Student: A single tyrosine is the only aromatic residue in this site on the Pyricularia hydrophobin, among aliphatic, polar and charged neighbors. The target sequence is: MRSFYFALLLAPTAVLSVEININPGTGELCCDQGTPDSSESCKGLGLNSYCCSQARNDNRGGCDPPRIEIFNVGRTVTSFVQGGTCKRTDSQKNVYNAFIGCAK

The starting minibinder is: QRERRRRERERRRRRRENMEMLDRMYKLVRKLMQAIQNPEDGLSDKELEEFEQEFQKLVQELPDDPDYKDDLEEIKNIFQQLVELLKKKKAA

The two are predicted to dock like this:
């Protein structure tokens, strides 16, 4: 009688992680260094595309140190890609489903 | 001249207070993230209730300032998502 060998793939057991959805917005926001945008919506406006949070970058330099680790560059976000998302993971394995902001 | 300086000082004070409150709110968010990721170090129901009370206190104390309205709404959104996630993990 053949016992069915479970092909127990040595894929690591998924560690439980935090995954957070960030709403899109505009303004002086904390973003990353850049993200691809296949829609080219920002390029069509003569702008670059960045992965952004709504953590505000005000006169006090609110992105350094960042409130959300990954979003450490202040940018003037004038629009965002409708339906565009970007996924970022911090050093603590928290996952952020953020938005694609258009800025210089 | 003197009235302009007084209004400027008041604006700076309000800005500092808002920044301090937002920083405390983000500190609570980071604590919740840590608790979710470390199930062995998870919060008791009482500790979670205390976190929720502290967050609501900060929301109530933050002045209605349009410069920070979007920040407040987003951090409330993040905090709510984390509380819901923690409650689901505790029920599992």

How does it sit?

Tutor: Its first and third helices lie against target strands bearing Val18, Ile20 and Tyr96, and loops bearing Gln54, Arg56 and Arg67. Every structure and effect here comes from prediction, with no binding measured.

Student: Substitutions are always in the binder, and the residues they touch belong to the target. What about aspartate 70 to tyrosine with glutamine 81 to phenylalanine, both in helix 3?

Tutor: Asp70 grazes Gln54, while Gln81 touches Ile20 and hydrogen-bonds to the Asn21 backbone. The variant is strongly disfavored by the calculation and has no reliable pose. Phenylalanine cannot make that hydrogen bond, though either substitution could be responsible.

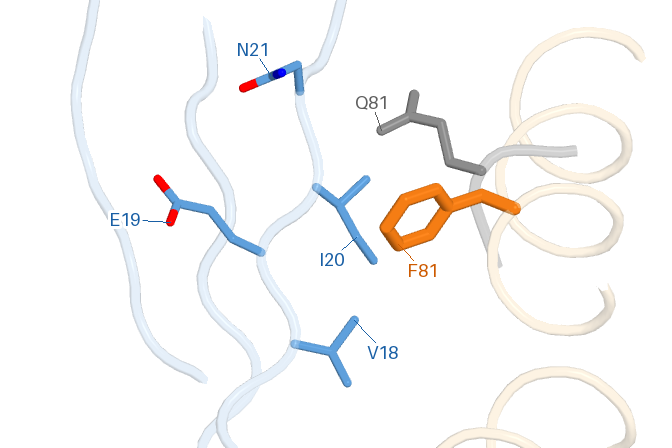
Glutamine 81 to phenylalanine near target Ile20 and Asn21, with the old side chain gray, the new one orange and target residues blue. Only one of the repeated predictions is pictured each time, with dashes for its possible hydrogen bonds; a bond that most other predictions lack is treated as absent in the text.

Student: And arginine 30 to phenylalanine, in helix 1, with leucine 82 to phenylalanine?

Tutor: Arg30 brushes Arg67, and Leu82 rests on Ile20. Computed binding drops sharply, leaving the placement uncertain. A ring at 82 may crowd a spot that fits leucine.

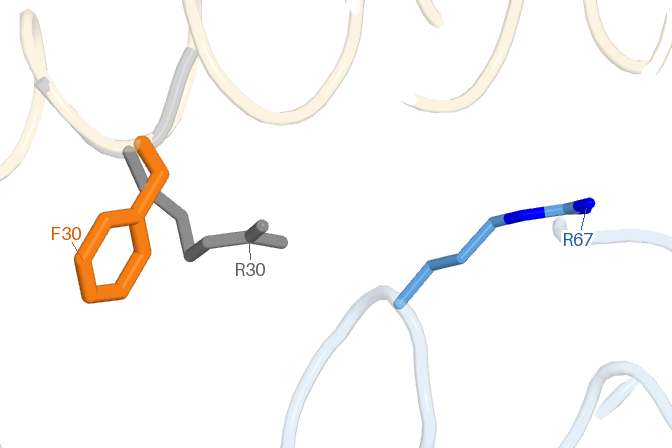
Arginine 30 to phenylalanine near target Arg67, overlaid on the earlier pose.

Student: Glutamine 53 to alanine with glutamate 74 to phenylalanine?

Tutor: Gln53, in helix 2, has no steady contact; Glu74, in helix 3, leans on Gln54. This variant is predicted to bind more tightly and becomes the current lead. Phe74 reaches Ile22, Gln54, Ala55 and Ile68, although binder Asn77 loses its hydrogen bond to the Asn21 backbone. Covering that largely nonpolar patch probably helps, since Ala53 stays out of contact.

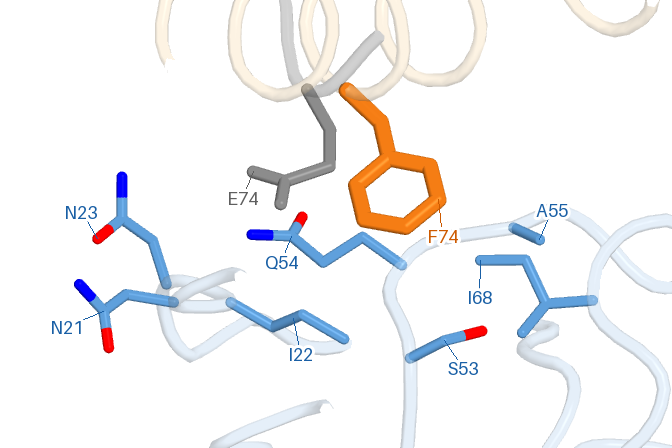
Glutamate 74 to phenylalanine among target Ile22, Gln54, Ala55 and Ile68.

Student: Methionine 33 to phenylalanine with asparagine 77 to lysine?

Tutor: Met33, in helix 1, lies against Ile20, Asn94 and Tyr96, while Asn77 skims Asn21 and Asn23. The modelled interaction gets much weaker, with no dependable pose. Perhaps a rigid ring cannot fit where flexible methionine does.

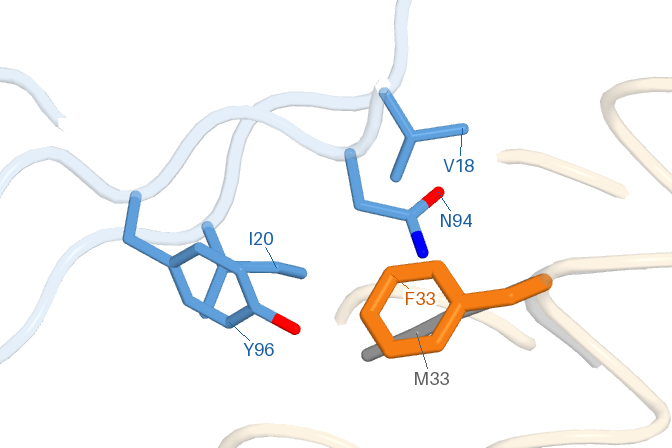
Methionine 33 to phenylalanine near target Ile20, Asn94 and Tyr96.

Student: What about glutamate 20 to aspartate with methionine 33 to tryptophan?

Tutor: Binder Glu20 hardly reaches Arg60, and Met33 sits as before. The calculation heavily disfavors the pair and cannot place the binder confidently. Crowding at 33 is again plausible.

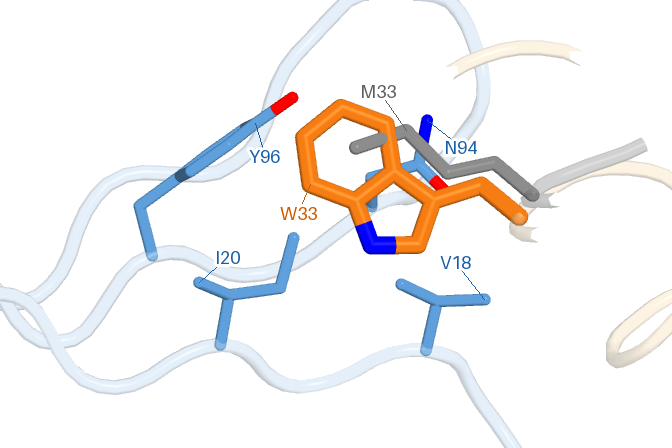
Methionine 33 to tryptophan near target Ile20, Asn94 and Tyr96, overlaid on the earlier pose.

Student: Methionine 33 to histidine with glutamine 37 to phenylalanine?

Tutor: One turn beyond Met33, Gln37 touches Val18 and hydrogen-bonds to Asn94 and the backbone of Gln92 and Lys93. Predicted binding is far weaker, and the pose is unresolved. Phenylalanine cannot keep those bonds, and histidine is another ring at 33, so both are suspect.

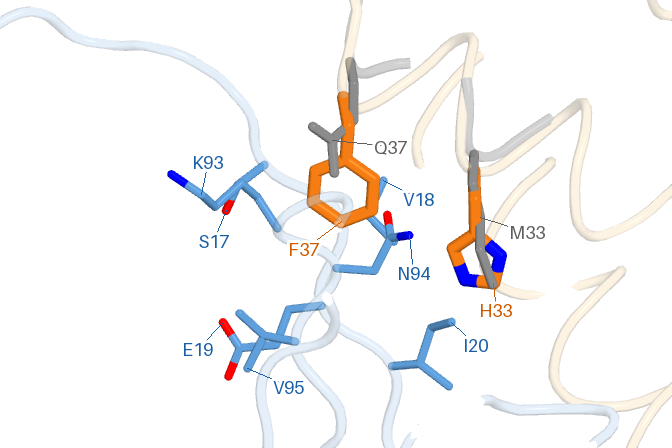
Glutamine 37 to phenylalanine and methionine 33 to histidine near target Val18, Ile20 and Asn94, overlaid on the earlier pose.

Student: Aspartate 70 to phenylalanine with leucine 85 to glutamine?

Tutor: Asp70 grazes Arg56; Leu85, in helix 3, covers Leu16 and Val18. Computed binding is about unchanged, so the current lead stays. Phe70 remains marginal, Gln85 hydrogen-bonds to the Glu19 backbone, and binder Gln37 loses its Lys93 bond. The new bond may offset the losses.

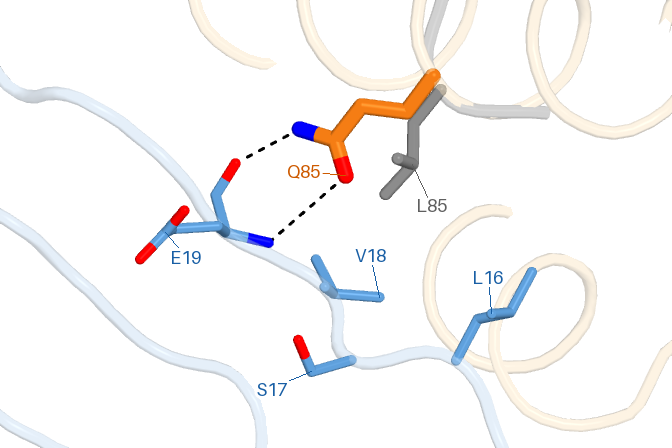
Leucine 85 to glutamine near target Leu16, Val18 and Glu19.

Student: Glutamine 37 to glutamate with leucine 85 to valine?

Tutor: Both old residues touch Val18, and Gln37 has its hydrogen bonds around Asn94. This variant is predicted to bind much more weakly. Glu37 keeps the Asn94 bond but loses the backbone bonds and approaches the negative Asp90, while the shorter Val85 scarcely reaches Val18. Repulsion and lost packing probably combine.

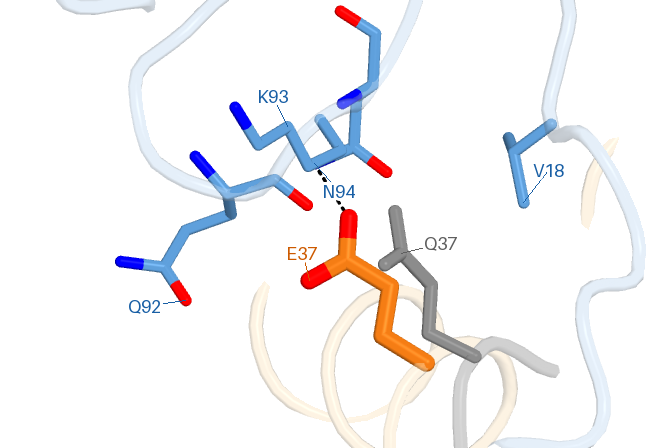
Glutamine 37 to glutamate near target Gln92, Lys93 and Asn94.

Student: Aspartate 23 to tyrosine with phenylalanine 74 to tryptophan?

Tutor: Asp23, in helix 1, forms salt bridges with Arg60 and Arg67; Phe74 covers its patch. Computed binding goes down steeply. Tyr23 merely rests on Pro66, and Trp74 exchanges Ile68 for Ser53. Losing the salt bridges is a likely cost, even though binder Asp71 picks up Arg67.

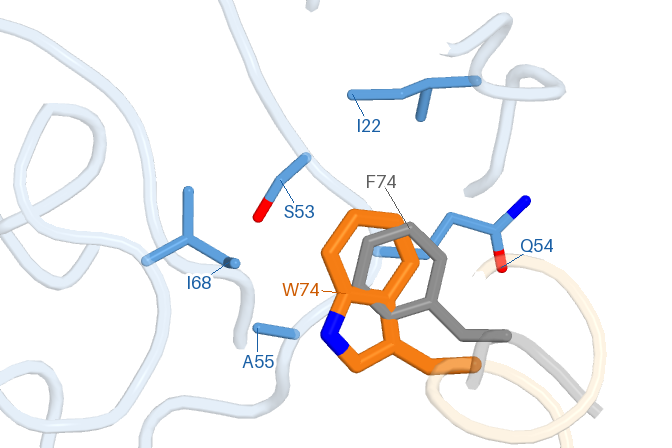
Phenylalanine 74 to tryptophan among target Ile22, Ser53, Gln54 and Ile68.

Student: Arginine 12 to glutamate with aspartate 70 to glutamine?

Tutor: Arg12 makes no lasting contact, and Asp70 only brushes Arg56. The modelled interaction gets stronger, making this the current lead. Gln70 lies along Arg56 and hydrogen-bonds to it, Gln54 and the Thr26 backbone. A longer amide that both donates and accepts bonds seems to suit these polar loops, though Glu12 could contribute without touching the target.

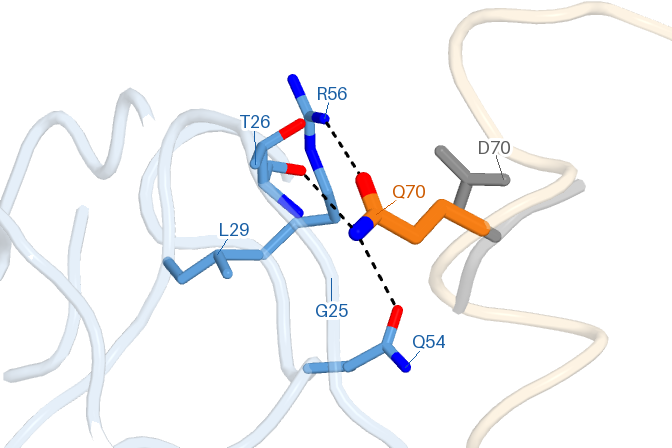
Aspartate 70 to glutamine among target Thr26, Gln54 and Arg56.

Student: Isoleucine 36 to proline with tyrosine 68 to threonine?

Tutor: Ile36, in helix 1, touches Val18, and Tyr68, in helix 3, touches Asn59. The calculation disfavors this variant. Pro36 still meets Val18, but Thr68 loses contact. Proline, lacking a backbone NH, may strain the helix.

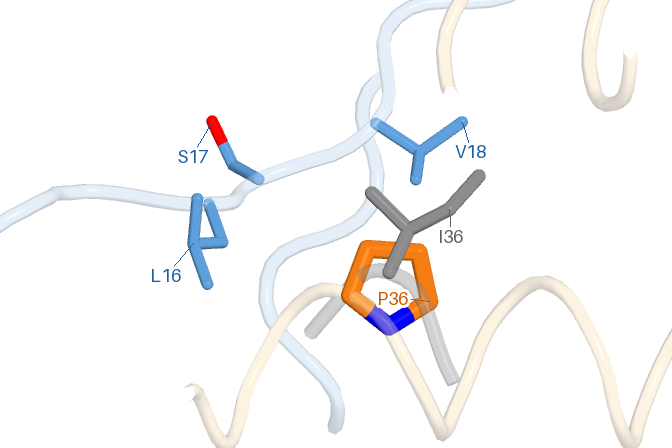
Isoleucine 36 to proline near target Val18.

Student: Leucine 22 to tyrosine, phenylalanine 74 to glutamine and asparagine 77 to leucine?

Tutor: Leu22 has no steady partner, Phe74 spans its patch, now including Ser53, and Asn77 skims Asn21 and Asn23. Predicted binding falls a long way. Gln74 retains only Ile22 and Gln54, bonding to the latter's backbone, while Tyr22 and Leu77 make glancing contacts. Binder Gln70 also loses its bonds to Gln54 and Arg56, which may be part of the cause.

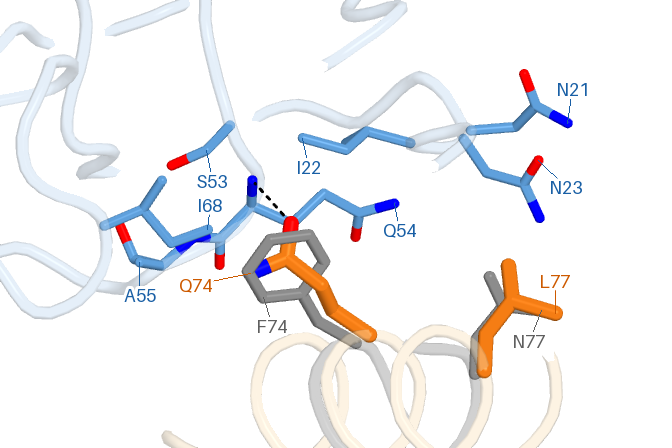
Phenylalanine 74 to glutamine and asparagine 77 to leucine near target Asn21, Ile22 and Gln54.

Student: Aspartate 67 to asparagine with leucine 82 to isoleucine?

Tutor: Asp67, in helix 3, grazes Asn59; Leu82 sits on Ile20. The modelled interaction holds level, and neither substitution is kept. Ile82 preserves the packing, and Asn67 hydrogen-bonds to Arg56 and, through its backbone, Asn59. Extra hydrogen bonds need not help, perhaps because they replace bonds to water.

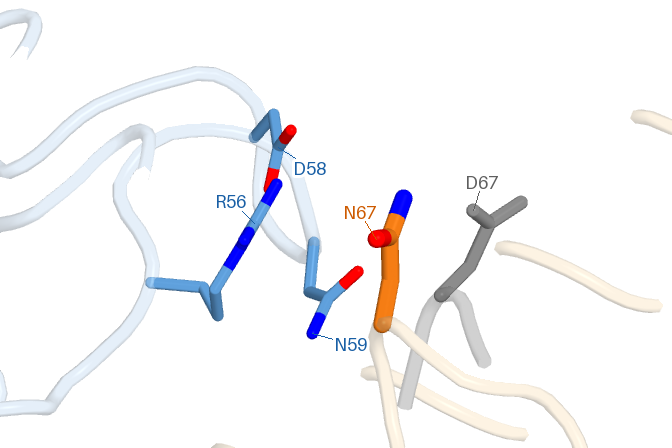
Aspartate 67 to asparagine near target Arg56 and Asn59.

Student: Methionine 33 to glutamine, phenylalanine 51 to isoleucine and proline 63 to lysine?

Tutor: Met33 now touches Val18 and Asn94; the other two, in helix 2, have no steady target contact. Computed binding goes up, and this becomes the current lead. Gln33 stays against Asn94 and hydrogen-bonds to Tyr96. A slender polar chain plausibly suits this spot, although the helix 2 substitutions may help through the binder's fold.

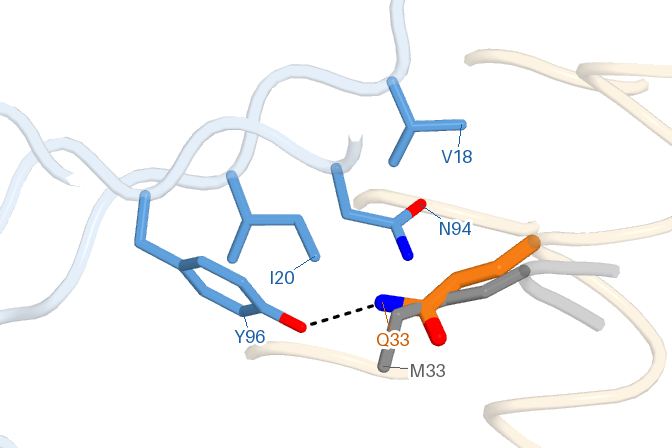
Methionine 33 to glutamine near target Asn94 and Tyr96.

Student: Methionine 19 to threonine with glutamine 37 to tryptophan?

Tutor: Met19, in helix 1, leans on Arg60; Gln37 touches Val18 and bonds to Gln92 and Asn94. Predicted binding is much the same, so the current lead stands. Thr19 adds a bond to the Arg60 backbone. Trp37 contacts Ser17, Val18 and Lys93 and still hydrogen-bonds to Asn94, suggesting there is room for a ring that can donate a bond.

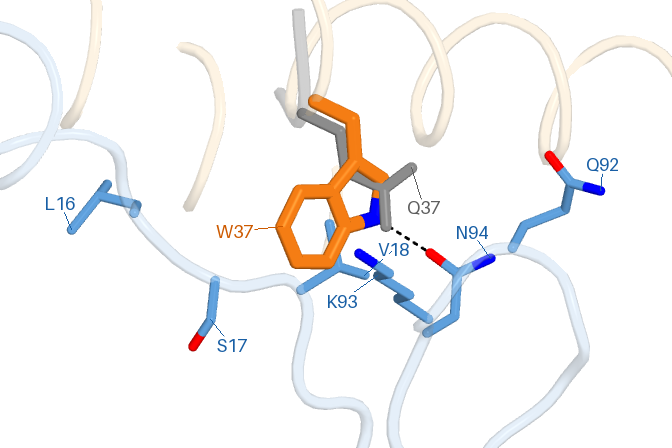
Glutamine 37 to tryptophan near target Ser17, Val18, Lys93 and Asn94.

Student: Methionine 21 to isoleucine, tyrosine 68 to valine and phenylalanine 74 to glutamate?

Tutor: Met21 makes no steady contact, Tyr68 now rests on Arg60, and Phe74 covers its patch. The calculation shows no clear preference, and the current lead remains. Val68 grazes Asn59. Glu74 gives up both isoleucines but hydrogen-bonds to the backbone of Gln54 and Ala55, while binder Asn77 regains its Asn21 bond. These may compensate, so the ring at 74 appears replaceable here.

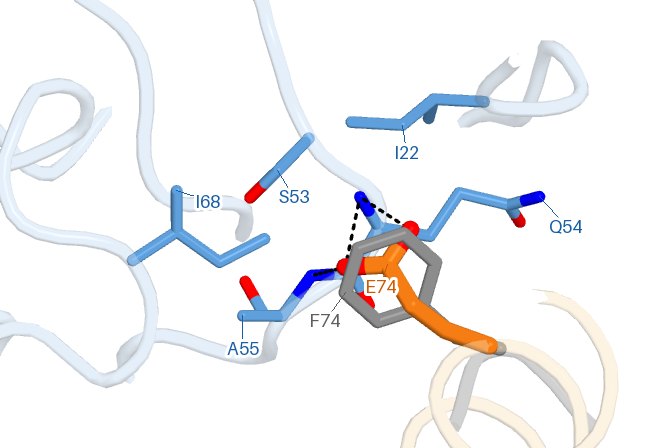
Phenylalanine 74 to glutamate near target Ser53, Gln54 and Ala55.

Student: Which design is best overall?

Tutor: The one carrying Glu12, Gln33, Ile51, Ala53, Lys63, Gln70 and Phe74. It is predicted to bind far more tightly than the start, with a confidently modelled interface: QRERRRRERERERRRRENMEMLDRMYKLVRKLQQAIQNPEDGLSDKELEEIEAEFQKLVQELKDDPDYKQDLEFIKNIFQQLVELLKKKKAA

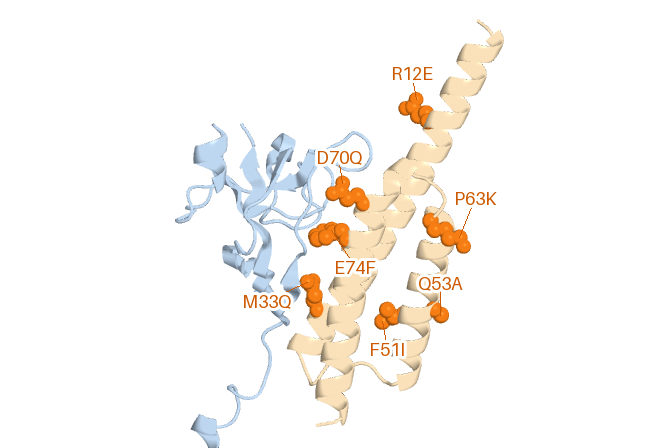
The final complex, with the target pale blue, the binder pale orange and side chains that differ from the start as orange spheres.

Student: What does this target want from a binder?

Tutor: With the caution that substitutions always came in groups, the predictions favor nonpolar packing bordered by hydrogen-bonding amides. Binder Ile36 covers target Val18, Ile78 and Leu82 cover Ile20, and Phe74 spans Ile22 and Ile68, though glutamate can serve there. Binder glutamines at 33, 37, 70 and 81 bond to target Tyr96, Asn94, the Gln54 and Arg56 loop, and the Asn21 backbone, respectively. Binder Asp23 supplies a negative charge for target Arg67.

The predictions argue against rings at binder position 33 and, more tentatively, phenylalanine at 81 or 82, negative charge at 37, proline at 36 and losing the acid at 23.